Fitting a minibinder to BshB1

A tryptophan sits on a helix of BshB1, next to a stretch rich in glycine and alanine and flanked by loops. This is the site addressed by a 66-residue, three-helix minibinder. The target protein, from Clostridia, is a deacetylase of bacillithiol biosynthesis. All the structures and binding effects described here are computed, and none has been measured.

The target sequence: MEPVDLIAFGAHPDDVEIGCGGLLMRSIATGYRVGIVDLTRGEMASTGTVAIRREESQKAAEVLGVNWRINLELPDRGITINDESLSKVVRILREARPRLIVAPYWEDRHPDHVACSQLVTEAHFNARLYKYLPELPPHQPRLIYYFLNHYQVEASFIVDISDYFEEKVKAIFCHYSQFGPAPEPTSLNTGAFMGAIRGWNQAWGALIGCTYGEGFYSKEALAIPDPVALLGGGSQAMPVRRNR

The starting binder: GLTEEQQDFVDEEAERVIDRYGEKGLMDEDFAEMVRDSAAMFLRRNSRRAVRLFVQSYLDSFDEYH

A model of the two together, with the target as the first chain:
Amino acid sequence: MEPVDLIAFGAHPDDVEIGCGGLLMRSIATGYRVGIVDLTRGEMASTGTVAIRREESQKAAEVLGVNWRINLELPDRGITINDESLSKVVRILREARPRLIVAPYWEDRHPDHVACSQLVTEAHFNARLYKYLPELPPHQPRLIYYFLNHYQVEASFIVDISDYFEEKVKAIFCHYSQFGPAPEPTSLNTGAFMGAIRGWNQAWGALIGCTYGEGFYSKEALAIPDPVALLGGGSQAMPVRRNR
Amino acid sequence: GLTEEQQDFVDEEAERVIDRYGEKGLMDEDFAEMVRDSAAMFLRRNSRRAVRLFVQSYLDSFDEYH
Repeated sequence: MEPVDLIAFGAHPDDVEIGCGGLLMRSIATGYRVGIVDLTRGEMASTGTVAIRREESQKAAEVLGVNWRINLELPDRGITINDESLSKVVRILREARPRLIVAPYWEDRHPDHVACSQLVTEAHFNARLYKYLPELPPHQPRLIYYFLNHYQVEASFIVDISDYFEEKVKAIFCHYSQFGPAPEPTSLNTGAFMGAIRGWNQAWGALIGCTYGEGFYSKEALAIPDPVALLGGGSQAMPVRRNR
Repeated sequence: GLTEEQQDFVDEEAERVIDRYGEKGLMDEDFAEMVRDSAAMFLRRNSRRAVRLFVQSYLDSFDEYH
């Protein structure tokens, strides 16, 4: 795969679109190169097929405009941290040499999101080790951030995605076998899913004074080289909180 | 935690979603808990506007789908 600035990891096809699709599109519009890695093909889903979901993922990648998207074909509902899975992720990190990676937050009701988060985090550590996979030159991304799709932790920072939100929704609904109409009511076809997506992104946007935002968590403190430049409004990640 | 006044606001806003989706039998305890917890998290940043937008998104989506 070609080198990129940013890789987003998801457990299943669609996780990255939901959690950080706006970040990816904004990064591409700014001039960065972006890749997506899905860990599983989502084969345990009750709707769709592996072949259909692969086509849907490719269409979503085109809508997002990412440089590449690959699947590691780890077992759905069976992601484990072992030498095989770790080496697959480390090889990607060393070949594509991203400065930043994004993974799901590690506290989640879905065990595959937790496993994806843990696997990527451990591979990030191993990627710097000279003697681990010594056939590839070491490369450790400078930072790892965790995209949020739950509300149990406050975001460390919020990205303004207002100009990208409608295309994010379009990319999500490329996964039509998952989010399109179905015969029986689910959170996906009752309005609850779309209410959640729009609701979360609008609420994060309100916290920083824009229409739509995406929240992220960082384990490390964020270094801000020029806090006055942030007040200049270019990032628009500044909280607009007059009553704090 | 939230003050009692803040918790009352969260409960009132969340109840709007819970009642609306409940009218069609589309509410369960996990969904209700998620709505309350989301609203509470946004209110910890002292933004009633964020909470109202979050809740209104569910109500608007319900109206579109039903």

Each mutant is made from the current lead, initially this starting binder, and compared with it. Substitutions are always in the binder.

Would valine in place of Ser61 make the binder better? Prediction: probably not; it looks far worse. Ser61, on the third helix, hydrogen-bonds to the backbone of the target's Gly191 and Gly195. The valine mutant has no reliable modelled pose, so its contacts cannot be read. Plausibly, a branched side chain with no hydroxyl fits poorly so close to the target's backbone.

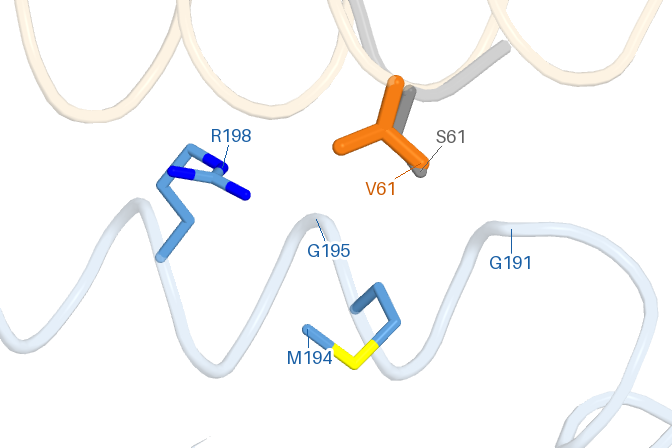
Valine in place of Ser61 near the target's Gly191, Met194, Gly195 and Arg198, with the old side chain gray, the new one orange and target residues blue. These views use one predicted model apiece and draw its polar contacts as dashes; a bond that most other predictions lack is treated as absent in the text.

With glycine in place of Phe42, would the binder hold the target more weakly than the current lead does, or more strongly? Prediction: much more weakly, most likely. From the second helix, Phe42 rests against the target's Trp200, Ala203, Trp204 and Leu207. Glycine makes no lasting contact, and the binder's Ala50 also loses Ala203. Leaving this hydrophobic patch uncovered is the likely cost.

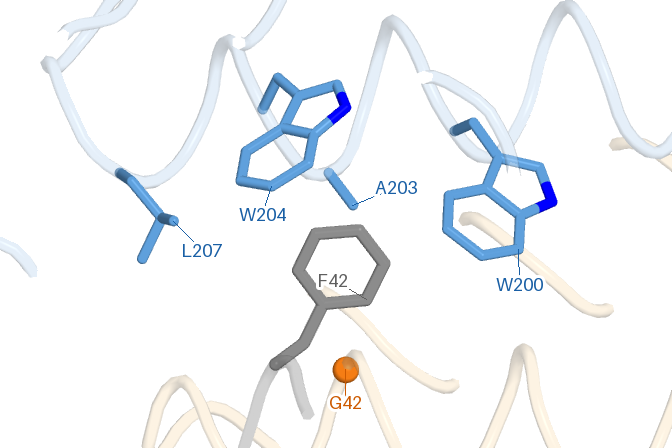
Glycine in place of Phe42, with the target's Trp200, Ala203, Trp204 and Leu207.

Which way does binding move with isoleucine in place of Tyr58? Prediction: upward; binding improves. On the third helix, tyrosine lies against the target's Ala192, Gly195 and Ala196, and isoleucine keeps Gly195 and Ala196. The binder's Tyr21 gains a hydrogen bond to the Ala192 backbone and its Phe54 reaches Ala196, although Ser61 loses its bond to Gly195. A smaller hydrophobic residue may let its neighbours settle onto this flat surface. This mutant becomes the current lead.

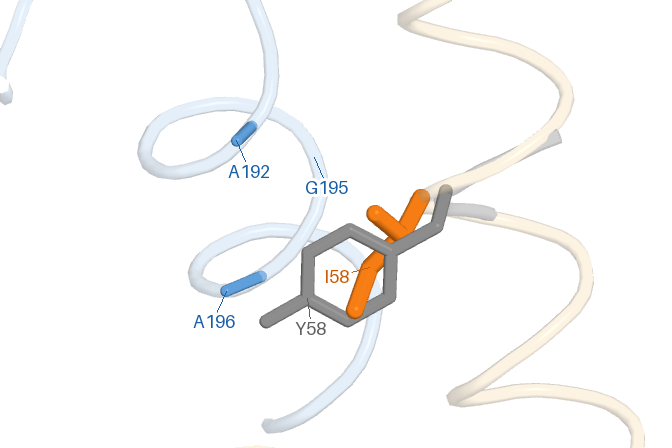
Isoleucine in place of Tyr58, with the target's Ala192, Gly195 and Ala196.

How does glutamine in place of Arg45 compare with the current lead in affinity? Prediction: a close match. Arg45, at the end of the second helix, forms a salt bridge with the target's Glu154 and lies against that residue and Leu207. Glutamine keeps the packing without the charge, which suggests the salt bridge adds little. The lead keeps arginine.

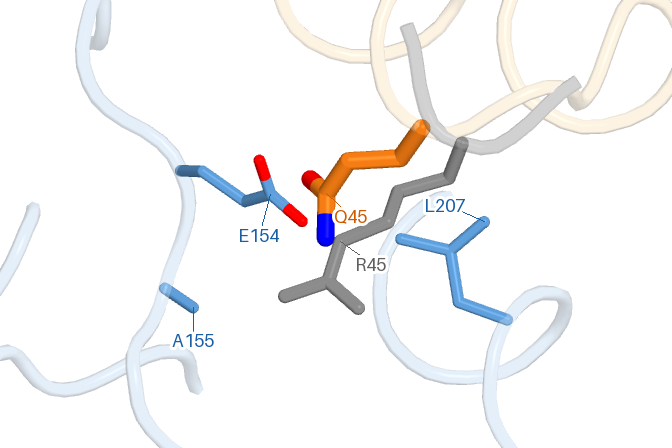
Glutamine in place of Arg45, with the target's Glu154, Ala155 and Leu207.

Would threonine in place of Ser57 bind the target better or worse? Prediction: far worse. This third-helix serine hydrogen-bonds to the backbone of the target's Gly195 and Gly199. Threonine loses those bonds and presses on Gly195 and Arg198, while the binder's Phe42 slips off Trp204 and Leu207. The extra methyl group may be enough to shift the binder where the helices approach closely.

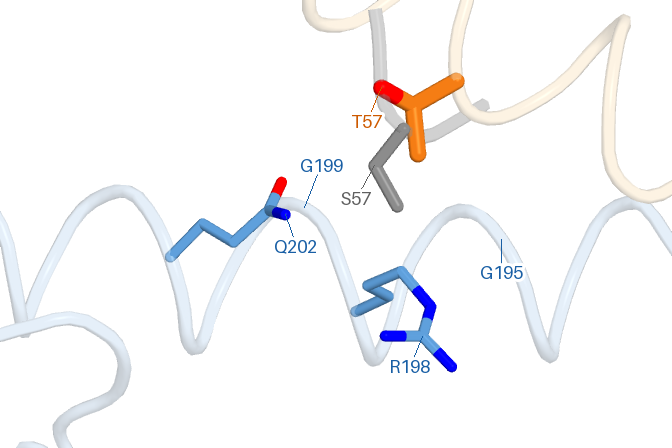
Threonine in place of Ser57, with the target's Gly195, Arg198, Gly199 and Gln202.

Would asparagine in place of Asp30 improve the binder? Prediction: probably not; it looks unchanged. Either residue, on the second helix, only grazes the target's Arg109, so the charge seems to matter little in this lead. Aspartate stays.

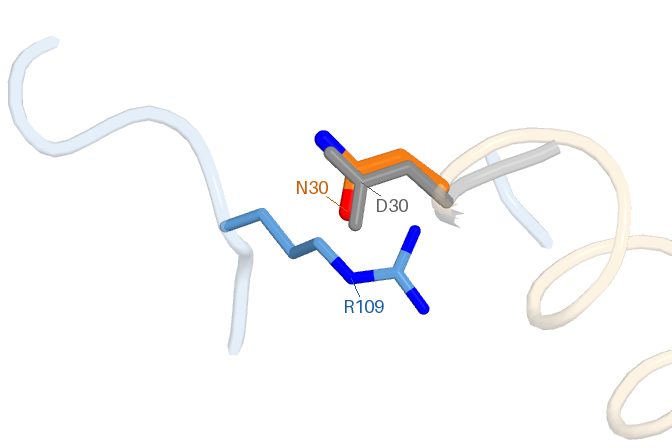
Asparagine in place of Asp30, with the target's Arg109.

Would serine in place of Phe42 weaken binding or strengthen it? Prediction: weaken it, most likely. Serine touches the target's Tyr151 but gives up the patch of Trp200, Ala203, Trp204 and Leu207. As with glycine, a small residue appears unable to do the work of the hydrophobic ring.

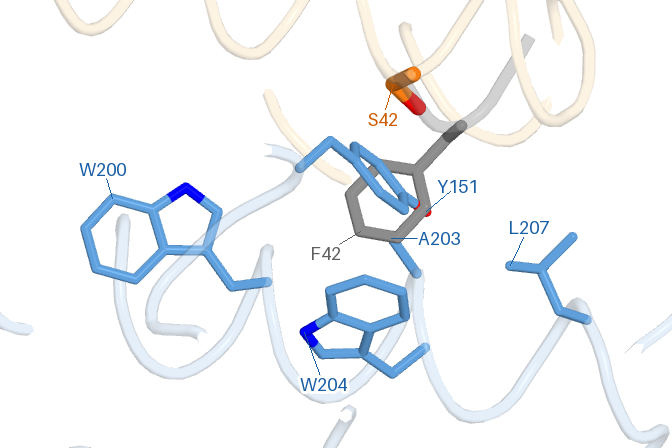
Serine in place of Phe42, with the target's Tyr151, Trp200, Ala203, Trp204 and Leu207.

In which direction does asparagine in place of Ser47 move binding? Prediction: in neither. In the loop between the second and third helices, serine just brushes the target's Leu207, and asparagine sits against it more fully. A polar amide probably gains little from touching a leucine, and serine stays.

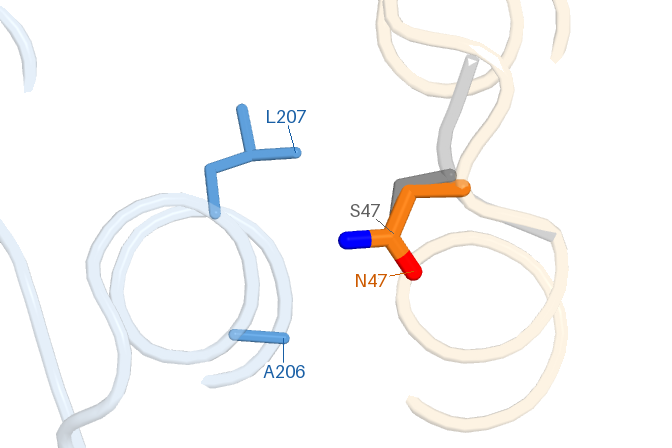
Asparagine in place of Ser47, with the target's Ala206 and Leu207.

How does tryptophan in place of Ile58 measure up to the current lead in affinity? Prediction: it falls far short. Tryptophan adds the target's Ala192 to the contacts with Gly195 and Ala196. However, the binder's Tyr21 loses its bond to Ala192 and its Phe54 loses Ala196, undoing gains that came with isoleucine. A large ring seems to crowd out its neighbours.

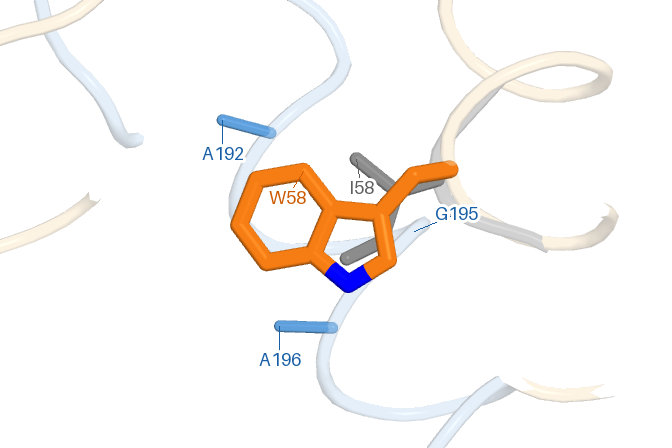
Tryptophan in place of Ile58, with the target's Ala192, Gly195 and Ala196.

Would a mutant with phenylalanine in place of both Leu26 and Asp37, and tyrosine in place of Phe42, bind better or worse? Prediction: far worse. Phe26, in a binder loop, adds the target's Pro185 to an existing contact with Thr190. Phe37 lies against the target's Gln152, which aspartate hardly reached. Tyr42 keeps Trp200 and Ala203 and gains Tyr151, but loses Trp204 and Leu207. That partial retreat from the patch is a possible cause, though no single substitution can be blamed.

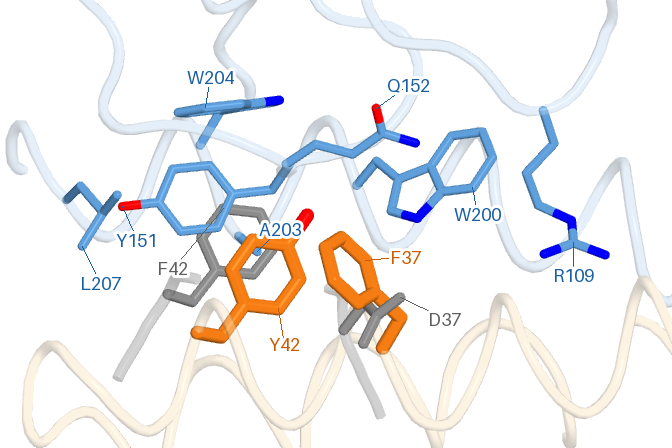
Tyrosine in place of Phe42 and phenylalanine in place of Asp37, with target residues including Tyr151, Gln152, Trp200, Trp204 and Leu207.

Would tyrosine in place of Phe54 make a better binder? Prediction: probably not; it looks worse. Both rings reach from the third helix to the target's Ala196, Gly199 and Trp200, but in the mutant the binder's Ser38 loses its hydrogen bond to Trp200. The added hydroxyl may disturb that arrangement, or be hard to accommodate on a nonpolar surface.

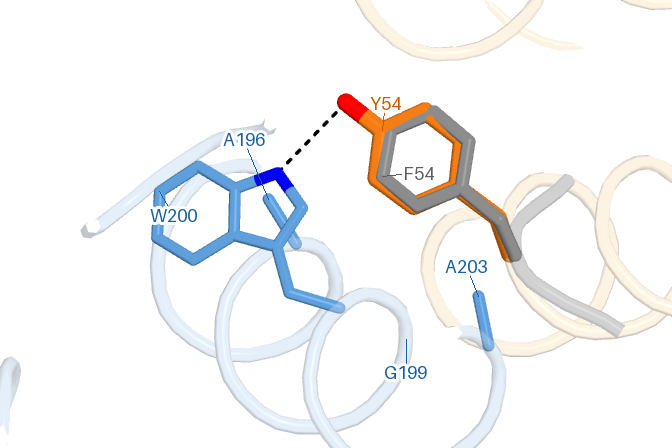
Tyrosine in place of Phe54, with the target's Ala196, Gly199, Trp200 and Ala203.

Would glutamate in place of Tyr21 give weaker or stronger binding? Prediction: weaker, most likely. From the first helix, Tyr21 covers the target's Gly191 and Ala192 and hydrogen-bonds to the Ala192 backbone. Glutamate only skims Thr190 and Ala192. It appears to lack both the reach and the flat face that tyrosine brings.

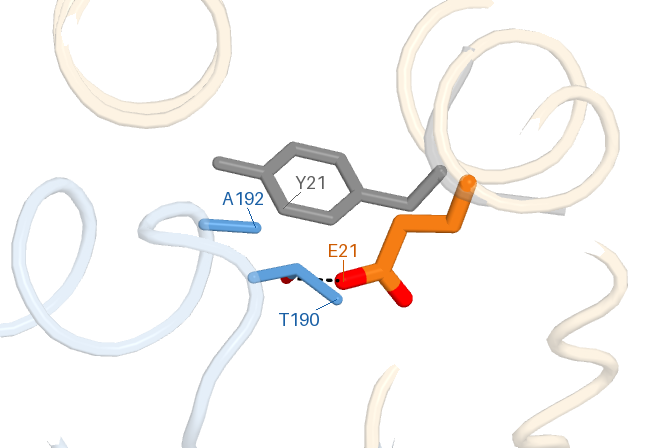
Glutamate in place of Tyr21 near the target's Thr190 and Ala192, with the old binder laid onto the new pose.

Which way does binding go with methionine in place of both Phe31 and Leu53, and phenylalanine in place of Ile58? Prediction: downward; binding deteriorates. On the second helix, Met31 keeps the target's Ala192 but loses Ala196. On the third, Met53 firms up a faint contact with the target's Gln202. Phe58 adds Ala192, and the binder's Tyr21 and Phe54 lose the same contacts as they do with tryptophan. That resemblance casts suspicion on the ring at 58, without isolating it.

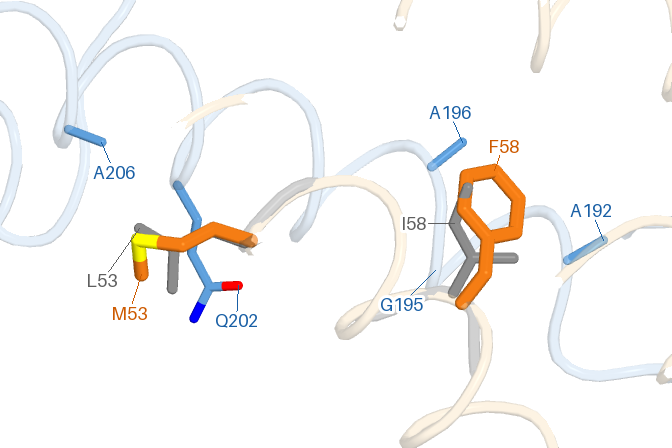
Phenylalanine in place of Ile58 and methionine in place of Leu53, with the target's Ala192, Gly195, Ala196, Gln202 and Ala206.

How does lysine in place of Met41 compare with the current lead in affinity? Prediction: it falls well short, by a large margin. Met41, on the second helix, nestles against the target's Gln152 and Val153. Lysine hydrogen-bonds to the backbone of Tyr151 and Gln152 but leaves Val153. The new bonds may not repay the cost of taking a charge out of water and losing hydrophobic contact.

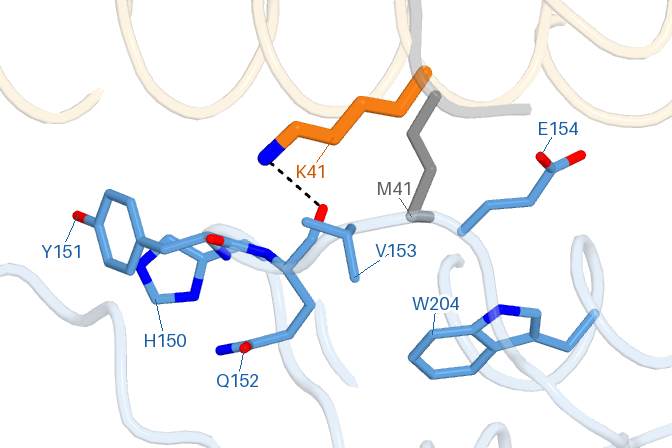
Lysine in place of Met41, with the target's loop from His150 to Glu154, and Trp204.

Would tyrosine in place of Asp37, glutamine in place of Met41 and asparagine in place of His66 together bind better or worse? Prediction: worse. Tyr37 exchanges faint contacts for packing on the target's Tyr151, and the terminal Asn66 keeps histidine's bond to the target's Thr190 backbone. Gln41 touches Val153 and bonds to the backbone of His150 and Val153, but loses its packing on Gln152. The result fits a preference for a nonpolar residue at 41, though the other substitutions could contribute.

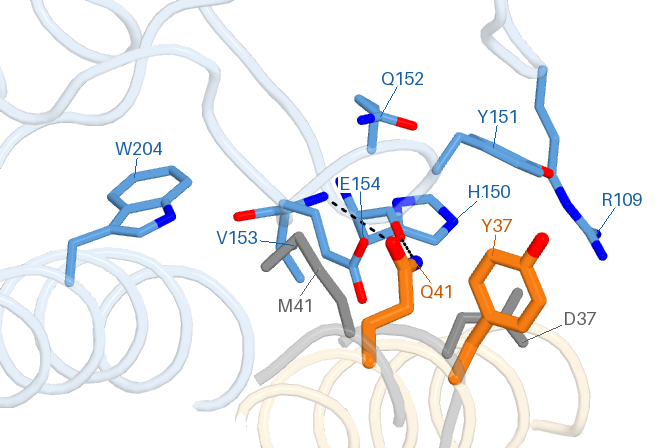
Glutamine in place of Met41 and tyrosine in place of Asp37, with the target's Arg109, His150 to Glu154, and Trp204.

Would glycine in place of Asn46 make the binder better? Prediction: probably yes, and by a lot. Asn46, in the loop after the second helix, has no stable contact with the target, and glycine only grazes Leu207. Elsewhere, the binder's Ser57 gains Arg198, while its Glu33 and Phe42 lose packing on Arg109 and Leu207. These contacts do not explain the gain; perhaps glycine's flexible backbone eases the turn between helices. This mutant becomes the current lead.

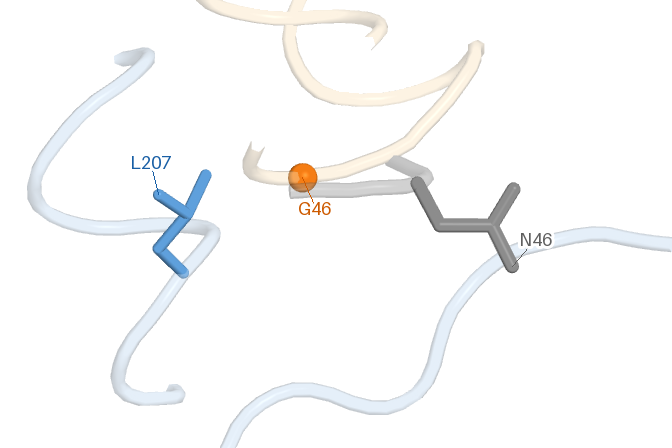
Glycine in place of Asn46, with the target's Leu207.

With methionine in place of Phe31, leucine in place of Arg45 and alanine in place of Ser57, is binding weaker or stronger? Prediction: stronger, most likely. Met31 trades the target's Ala196 for Phe193 and keeps Ala192. Leu45 gives up the salt bridge but stays against the target's Glu154 and Leu207 and adds Trp204. Ala57 drops serine's backbone bonds and still touches Arg198. The binder's Phe42 also regains Leu207, and its Tyr21 bonds to the Gly191 backbone. Better hydrophobic coverage may be the reason, but the credit belongs to the set, and all three are carried into the new lead.

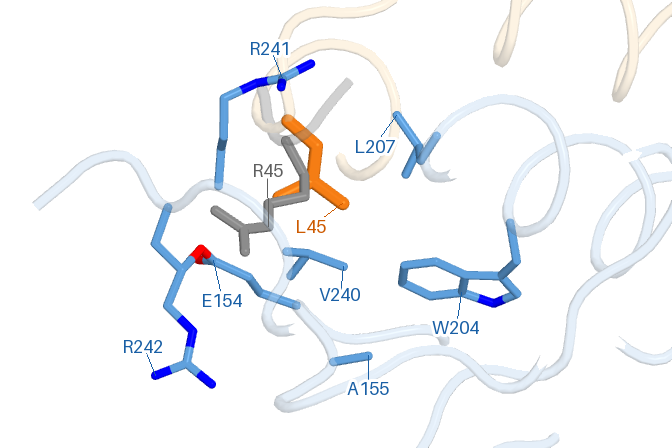
Leucine in place of Arg45, with target residues including Glu154, Trp204, Leu207 and Arg241.

In which direction does serine in place of Arg44 shift binding? Prediction: no appreciable shift. Arg44, on the second helix, makes a backbone hydrogen bond with the target's Asn243, whereas serine has no persistent contact. This bond near the target's chain end seems dispensable. Arginine stays.

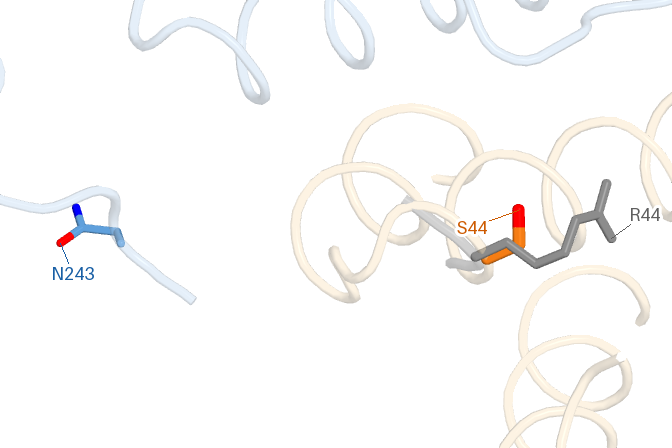
Serine in place of Arg44, with the target's Asn243.

The best design overall carries methionine in place of Phe31, leucine in place of Arg45, glycine in place of Asn46, alanine in place of Ser57 and isoleucine in place of Tyr58. It is predicted to bind far better than the starting binder, and its interface is modelled with confidence.

The final sequence: GLTEEQQDFVDEEAERVIDRYGEKGLMDEDMAEMVRDSAAMFLRLGSRRAVRLFVQAILDSFDEYH

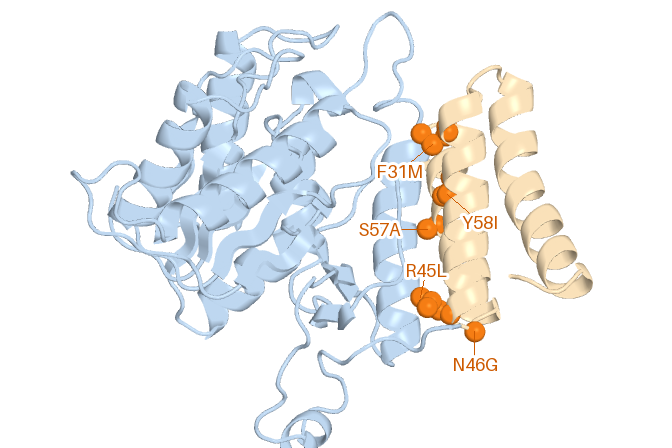
The whole final complex, with the target pale blue, the binder pale orange and the side chains that differ from the start as orange spheres.

The predictions favor a binder that covers the target's patch of Trp200, Ala203, Trp204 and Leu207 with hydrophobic side chains. That means phenylalanine at binder position 42, supported by methionine at 41 and a phenylalanine, without a hydroxyl, at 54. Leucine at 45 and methionine at 31 fit this picture, though their support comes only from a combination.

Along the target's stretch from Gly191 to Gly199, the predictions favor a close fit: tyrosine at binder position 21, isoleucine at 58, serine at 61, and a small residue, serine or alanine, at 57. They also favor glycine in the binder's loop at 46, while the charges at 30, 44 and 45 appear to matter little. What they advise against is a small residue at 42, lysine at 41, glutamate at 21, a bulky ring at 58, and branched side chains such as threonine at 57 or valine at 61.